# Nanobody substitutions at the helical face of a plasmid stabilization protein

Target, a plasmid stabilization protein from Cyanophyceae: MRRYIISVPALQDLQEIIDYFAQTNVETGDKFINKFDAWCQKLRSFPAIGKRYNGVYPGLRGVLIDEYIMFYRVTDDLVEIVRIVHGKRDLLSLFQ

Starting nanobody (VHH): EVQLVESGGGLVQAGGSLRLSCVASGITISRRIMAWYRQPPGNERDWVATILSSFTFYADSVKGRFTVSRDNAKNTLYLQMNSLEPEDTATYYCWDGKSNIWGQGTLVTVSS

Here is the predicted structure of the unmutated complex.
């Protein structure tokens, strides 16, 4: 089972998502965090389960959480959560 | 203006415990994403633990030994470090996610 880390940009993305839900429904925000945590645990065992996004950045993978994509990379024995962004966003500009 | 001031670092023997504190000003820390990072000597800054609302997340290297918490009345973030190992030697930094502000760091040295 691989270890995982959450990058600073991913934590900042998560803060923005939580702030957005605080304006509409705090319960939805808490549910999003639960899904995020569940995916972090699942990726430790199944790091290759996410869709490949090599066209965006070499080695990048992603899984869906509601309308958001949780982007991650797998290196050595590590899963790194790199970004969490809305699926309609211009993905190529995020990693430039 | 957001400021974060860490304290509680020092020299401790392996197997010992320390509690780090991070006093925040210019923000109210309740429900914010806050985290602890550490920088071992000669190495990059590594993620340690994050607190978000009532949820906590830990790096595998510290899970079960470290506990992140906050006291909203004191506007203070804590890191309780138990069963310390020499590999835990580092400067520990407090971080606020919303402002992207770091504290100055507090040095923890774990001797064998």
């Amino acid at each position: 089972m691989r270890r995982y880390i959450i990058s600073v940009p991913a934590l900042q993305d998560l803060q923005e998502i939580i702030d957005y839900f605080a304006q509409t429904n705090v319960e939805t925000g808490d549910k999003f965090i639960n899904k995020f945590d569940a995916w972090c645990q699942k990726l430790r065992s199944f790091p290759a389960i996410g869709k490949r996004y090599n066209g965006v950045y070499p080695g990048l993978r992603g899984v869906l959480i509601d309308e958001y994509i949780m982007f991650y990379r797998v290196t050595d024995d590590l899963v790194e959560i790199v970004r969490i962004v809305h699926g309609k966003r211009d993905l190529l500009s995020l990693f430039q | 203006e957001v400021q974060l001031v860490e304290s509680g670092g020092g020299l401790v023997q392996a197997g010992g415990s320390l509690r780090l504190s991070c006093v925040a000003s210019g923000i109210t820390i309740s429900r914010r994403i806050m985290a602890w990072y550490r920088q071992p000597p000669g190495n990059e800054r590594d993620w340690v633990a994050t607190i978000l609302s009532s949820f906590t997340f830990y790096a595998d290297s510290v899970k079960g030994r470290f506990t992140v918490s906050r006291d909203n009345a004191k506007n203070t973030l804590y890191l309780q470090m138990n069963s310390l190992e020499p590999e835990d030697t580092a400067t520990y930094y407090c971080w606020d996610g919303k402002s992207n502000i770091w504290g100055q760091g507090t040095l923890v040295t774990v001797s064998s």

The site is largely helical, with hydrophobic target residues V8, L11, L14, I18, I33 and F36 among polar Q12, Q15, D19, D30, N34, D37 and R44. A strand comprising target R3 to I6 adjoins it. Numbering is sequential along each chain rather than by an antibody scheme.

All structures and binding outcomes here are computed predictions, not measurements. Every substitution is in the binder. Each mutant is built on and compared with the reference, the best design up to that point, which is initially the starting nanobody.

## The CDRs along the target helices

At first pass, L52→F + N100→D seems binding-neutral in the prediction. In CDR2, L52 rests against target I33, and F52 also reaches target I18. In CDR3, N100 only grazes target V8 and Q12, whereas D100 hydrogen-bonds to Q12. Binder I33 also gains target I18, but these additions bring no net benefit, and neither substitution is kept.

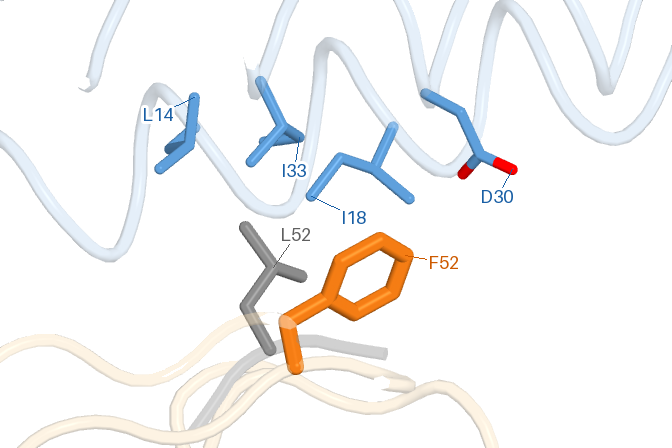
L52→F near target L14, I18, D30 and I33, with the old side chain gray, the new one orange and target residues blue. Throughout, dashed lines are the polar contacts of just the one model drawn; the description keeps to bonds found in a majority of the models.

The R32→H + A35→I mutant has a far lower predicted affinity than the reference. In CDR1, R32 and A35 only brush target Q15 and L11, respectively, yet the mutant cannot be placed on the target with confidence. The branched isoleucine may not fit where alanine sits, but the two effects are not separated.

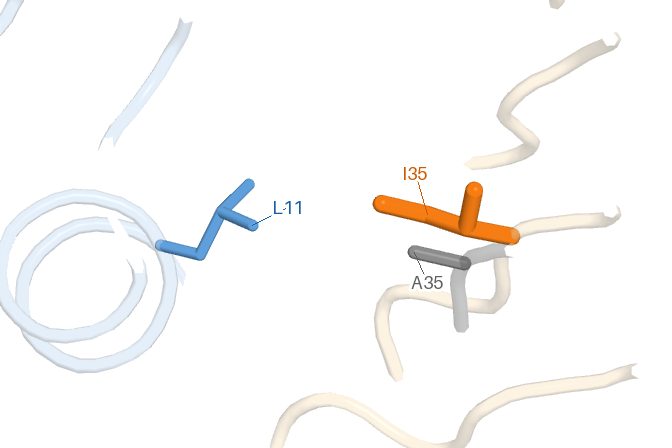
A35→I beside target L11.

I33→V, compared with the reference, produces tighter modelled binding. Both CDR1 side chains lie against target L11, L14 and Q15, and the backbone hydrogen bond to Q15 persists. The contacts therefore do not explain the gain, although valine, one methylene smaller, may fit more easily against the helix. This mutant becomes the reference.

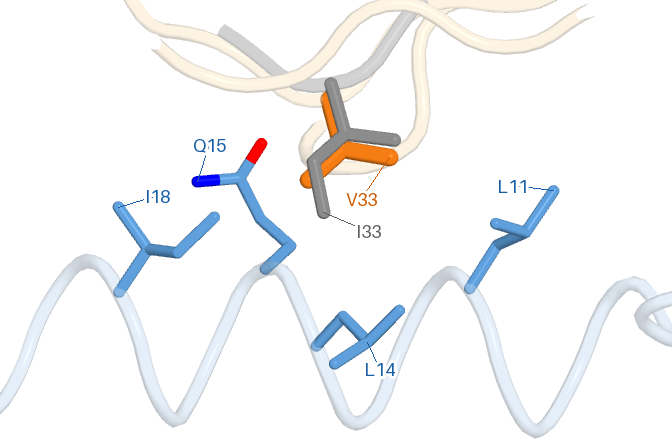
I33→V among target L11, L14, Q15 and I18.

Incorporating F55→N + K98→R is expected to leave affinity about the same. The CDR2 ring of F55 covers target D30, I33 and N34, while N55 retains I33 and hydrogen-bonds to N34. In CDR3, R98 reproduces the lysine's contact with target Q15 and salt bridge to D19. Binder F57 loses target I33, so the new polar bond may simply offset lost packing. The reference stands.

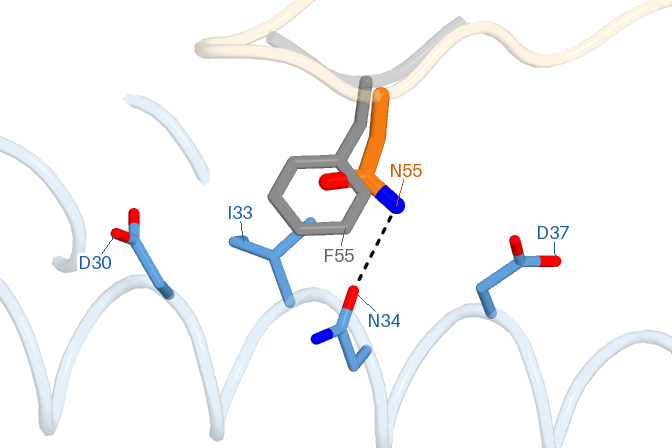
F55→N near target D30, I33, N34 and D37.

Versus the reference, the L52→W mutant is predicted to be a much weaker binder. Leucine fits against target I18 and I33, but tryptophan yields no reliable bound structure. Its rigid double ring is probably too large for this hydrophobic space.

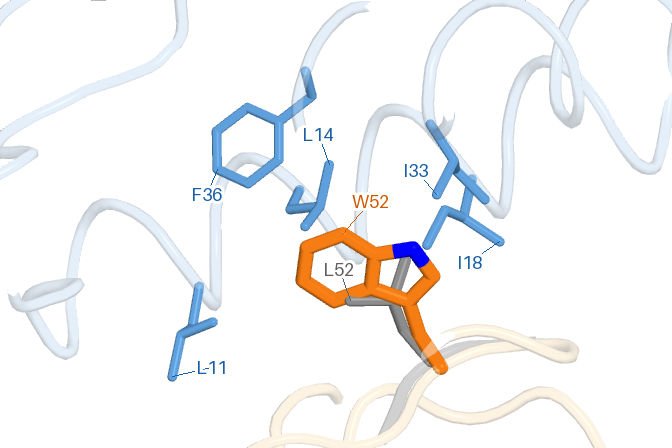
L52→W with target L11, L14, I18, I33 and F36.

On this prediction, F55→K + K98→R would make little difference to binding. K55 gives up the ring's contacts with target D30 and N34, stays against I33 and forms a salt bridge with D37. R98 again preserves the target Q15 and D19 contacts, and binder F57 again loses target I33. Position 55 appears to tolerate a polar side chain that finds a partner, but the pair is not retained.

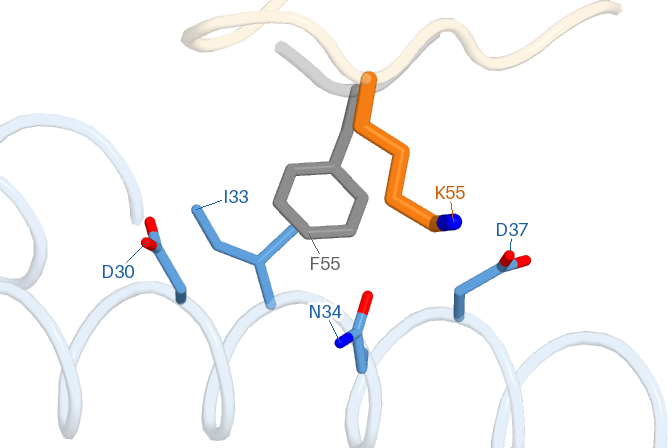
F55→K near target D30, I33, N34 and D37.

A first reading of the prediction suggests that R32→K + F57→I hurts binding badly. R32 has only a glancing contact with target Q15, whereas F57 in CDR2 spans target I6, I33, F36 and D37. No dependable binding geometry emerges for the mutant. Loss of the broad ring linking strand and helix is a plausible cause, though the change at position 32 may contribute.

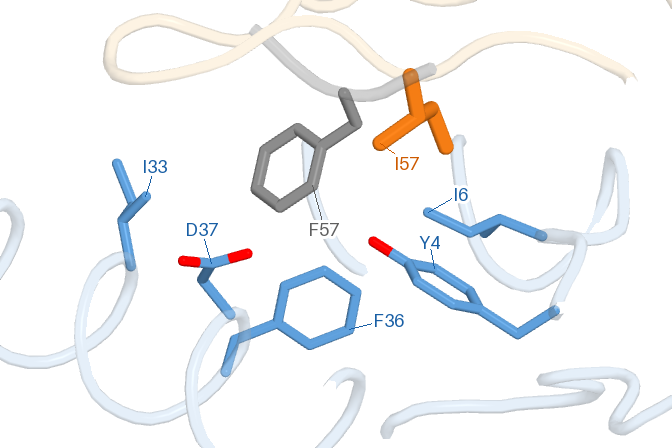
F57→I among target Y4, I6, I33, F36 and D37.

With L52→F alone, computed affinity is far lower than that of the reference. F52 adds target L14 to the leucine's I18 and I33 contacts, but binder F57 loses target I6, suggesting that the extra bulk displaces a neighbor. The earlier, neutral F52 mutant also carried D100 and I33 in the binder, so the cost of this ring seems to depend on context.

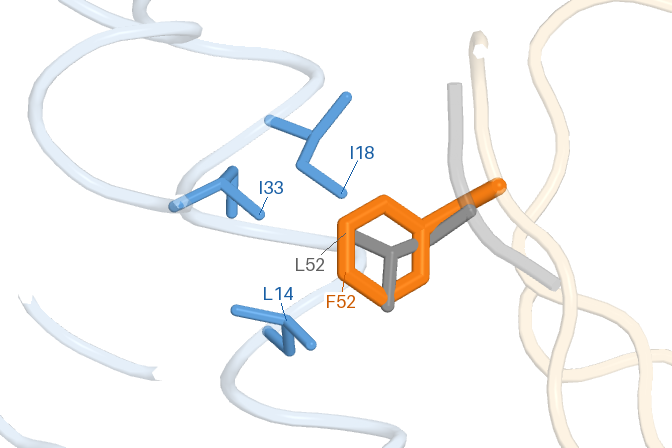
L52→F against target L14, I18 and I33.

R31→S + S53→T produces much looser predicted binding than the reference. R31 in CDR1 forms a salt bridge with target D30, while S31 merely grazes Q15. In CDR2, position 53 trades a marginal contact with target D30 for an equally faint one with I18. Leaving the aspartate without its positive partner may account for the loss, although neither substitution is tested alone.

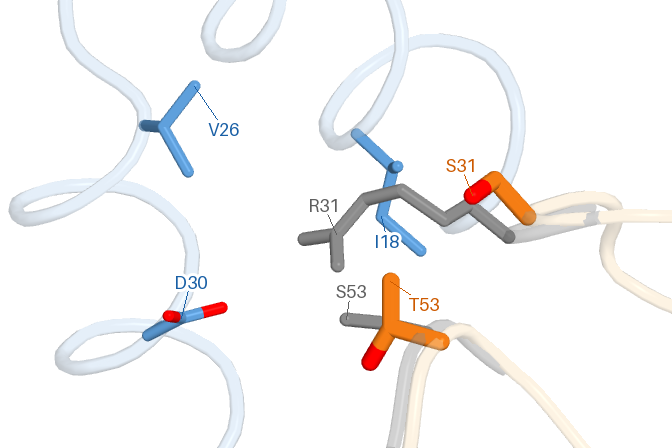
R31→S + S53→T, with target I18, V26 and D30.

Incorporating G97→L is predicted to reduce affinity sharply. This CDR3 glycine lies just within reach of target Q12 and Q15, and leucine presses against L11 and Q12. Meanwhile, framework residue W47 loses target Y4, I5 and I6. A large side chain here probably tilts the nanobody off the strand, costing more than the local packing returns.

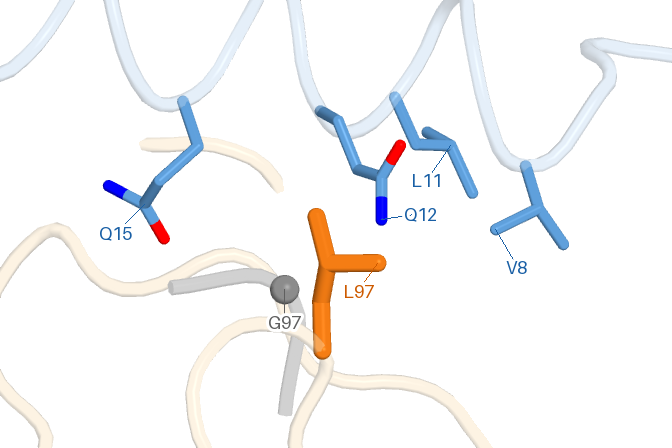
G97→L near target V8, L11, Q12 and Q15.

Versus the reference, V33→L + F55→I is probably a far weaker binder, as modelled. L33 keeps target L11, Q15 and the backbone hydrogen bond, but loses L14. I55 retains only target I33, with no polar bond to replace the D30 and N34 contacts. Packing thins at both positions, and either could be responsible.

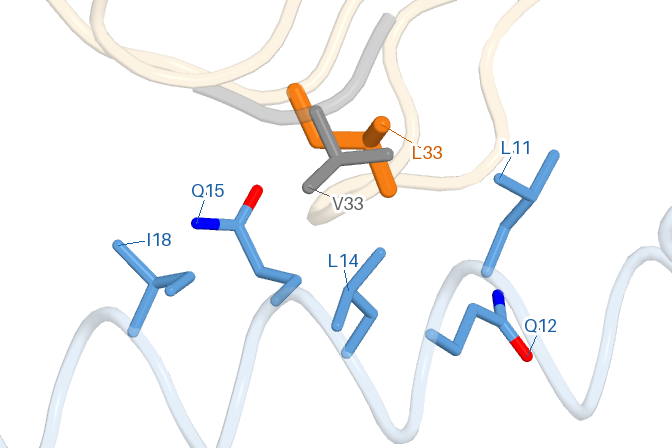
V33→L among target L11, Q12, L14, Q15 and I18.

## CDR1 and CDR2 around target D30

On this prediction, T28→I + S53→R would make binding stronger. Position 28 in CDR1 makes no persistent target contact with either side chain. S53 scarcely reaches target D30, whereas the long, positive R53 forms a salt bridge with it. Elsewhere, framework D60 gains a hydrogen bond to the backbone of target Y4, and the binder's G97 backbone gains one to target Q12. The contacts point to R53, without isolating it, and both substitutions enter the reference.

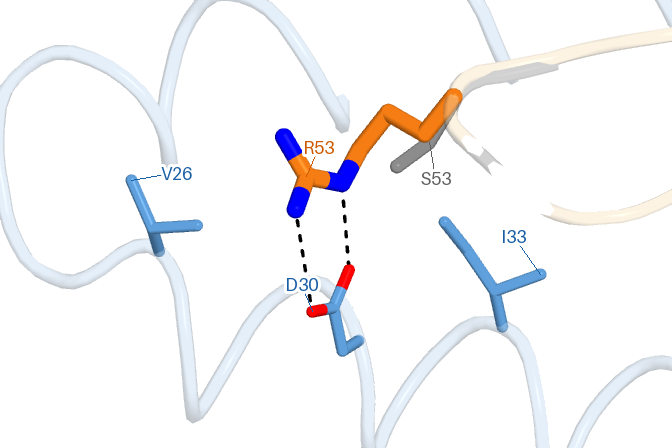
S53→R near target V26, D30 and I33.

On a first pass, V33→I + R53→S is predicted to hurt binding substantially. The isoleucine makes the same contacts as valine, but serine loses the salt bridge to target D30, and the new hydrogen bonds to target Y4 and Q12 disappear. This mutant is the starting nanobody with only T28→I, so I28 by itself does not sustain the gains.

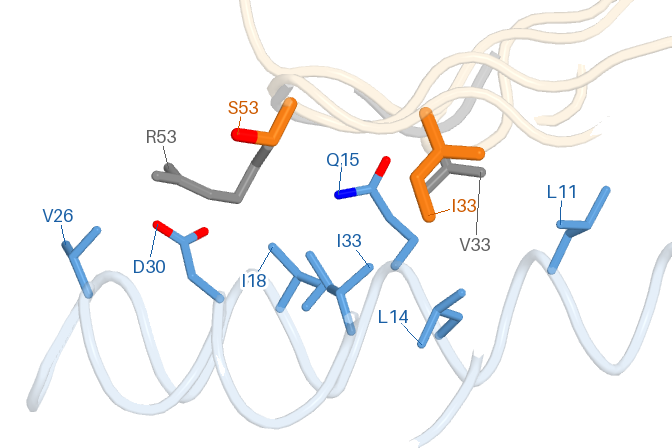
V33→I + R53→S, with target L11, L14, Q15, I18, D30 and I33.

The modelled affinity of L52→M + F55→L is lower than that of the reference. M52 extends beyond target I18 and I33 to L14 and F36, while L55 keeps I33 and N34 but loses D30. Binder R53 gains target I33, yet binder V33 loses target L14, and the hydrogen bonds to target Y4 and Q12 break. The longer methionine may gain its contacts at its neighbors' expense, though L55 could also be responsible.

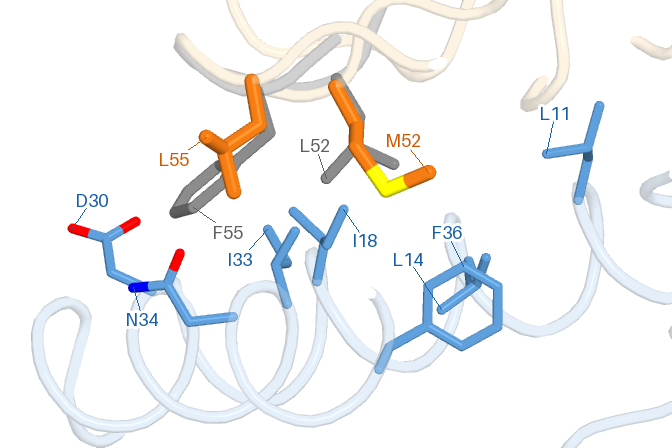
L52→M + F55→L among target L14, I18, D30, I33, N34 and F36.

S54→R yields predicted binding roughly equivalent to that of the reference. S54 in CDR2 has no stable target contact, and R54 forms a salt bridge with target D30. Because binder R53 already pairs with this aspartate, another positive charge may be redundant. The substitution is not carried forward.

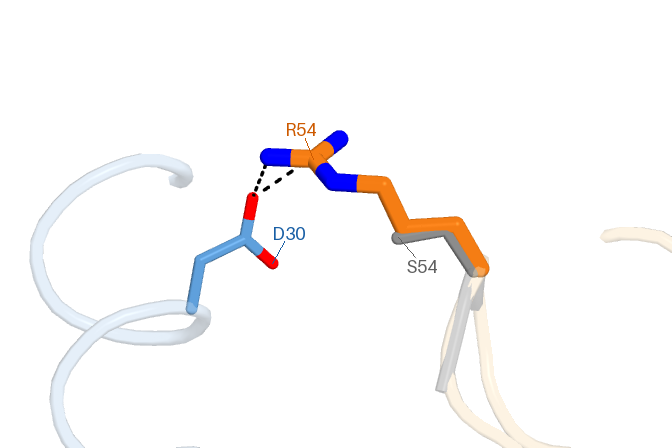
S54→R beside target D30.

Incorporating R31→H + V33→P is expected to reduce affinity greatly. In this reference, positions 31 and 33 both make backbone hydrogen bonds to target Q15, and the mutant loses both. H31 only skims Q15, and P33, which has no backbone NH to donate, also gives up target L11 and L14. Binder R53 picks up target I18 and the V26 backbone, while binder L52 loses target I18 and binder D60 loses its bond to target Y4. The pattern suggests that the loops shift once CDR1 loses its hold.

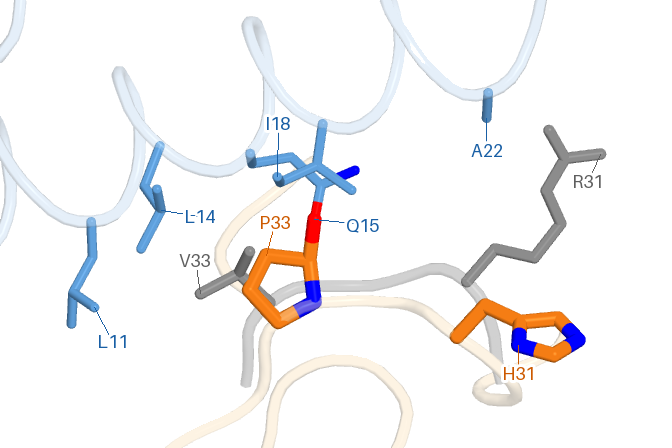
V33→P + R31→H near target L11, L14, Q15, I18 and A22.

Versus the reference, the R53→Y mutant is computed to be much the weaker binder. Tyrosine settles against target I18 instead of pairing with D30. Framework residues D60 and W102 also lose their respective contacts with the target's Y4 backbone and V8. This single substitution shows that arginine matters in this reference, probably because a neutral ring cannot replace the charge pair.

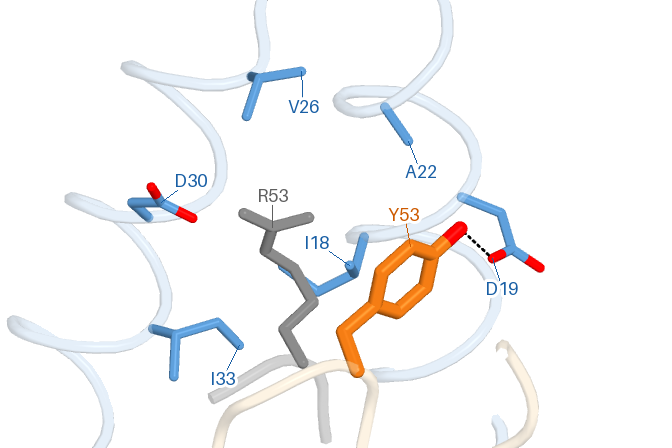
R53→Y near target I18, D19, V26, D30 and I33.

On this prediction, R53→G + F55→L would make binding far weaker. G53 has no lasting target contact, and L55 holds only target I33, so both positions release D30. Binder F57 loses target I33, binder D60 loses its bond to target Y4, and framework K63 approaches the like-charged target R44. The result agrees with the other replacements of R53, although L55 may add to the loss.

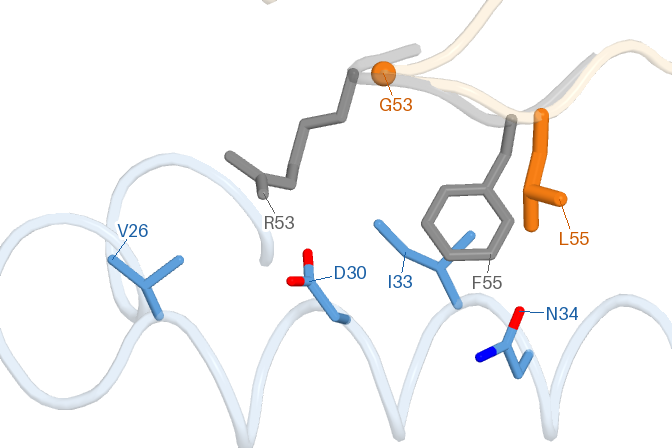
F55→L + R53→G near target V26, D30, I33 and N34.

## CDR2 and CDR3 near target L14 and Q12

At first pass, L52→V + G97→A seems to help predicted binding. Although smaller than leucine, V52 keeps target I18 and I33 and adds L14. A97 preserves the backbone hydrogen bond to target Q12 and now also rests against that residue. Binder R53 gains target I33, while binder W102 loses target V8. Compact side chains may let the surfaces sit closer, but the individual contributions are unresolved. Both substitutions enter the reference.

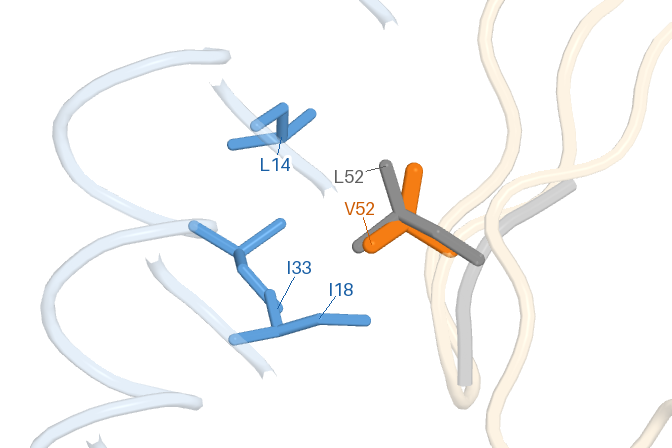
L52→V against target L14, I18 and I33.

## The interface as a whole

The best design overall carries T28→I + I33→V + L52→V + S53→R + G97→A. It is predicted to bind far better than the starting nanobody, and its interface is modelled with confidence.

Final nanobody: EVQLVESGGGLVQAGGSLRLSCVASGIIISRRVMAWYRQPPGNERDWVATIVRSFTFYADSVKGRFTVSRDNAKNTLYLQMNSLEPEDTATYYCWDAKSNIWGQGTLVTVSS

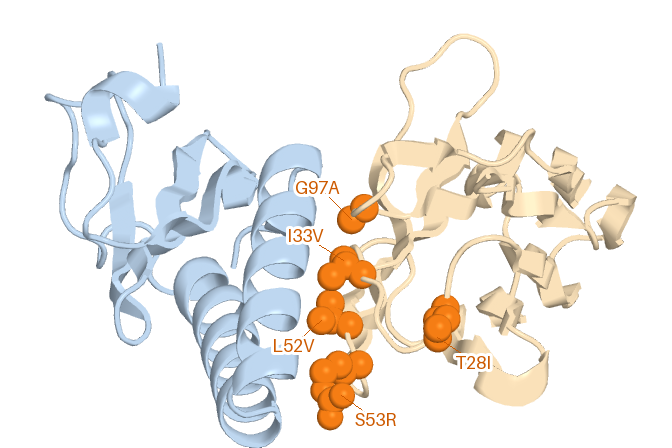
The final complex, with the target pale blue, the binder pale orange and side chains that differ from the start as orange spheres.

The predictions favor compact hydrophobic side chains against the helices: valine at binder position 33 for target L11, L14 and Q15, and, as a jointly tested pair, valine at 52 for target L14, I18 and I33 with alanine at 97 beside target Q12. Around them, the favored design keeps its aromatic residues, with binder W47 on the target strand, F57 between strand and helix, and Y37 and W95 at target V8. Of these, only F57 is varied, and never alone.

Among polar contacts, the predictions favor arginine at 53 for target D30 and intact CDR1 backbone bonds to target Q15. The design also retains a positive residue at 98 for target D19 and an aspartate at 60 for target R44. Position 55 accepts phenylalanine or, alongside R98, a polar residue that engages target N34 or D37.

The predictions argue against aromatic bulk at 52, leucine at 97 and loss of R53, and less directly against proline or leucine at 33 and aliphatic replacements at 55 or 57. Added contacts are not enough in themselves, especially when they cost the binder its hold on the target strand.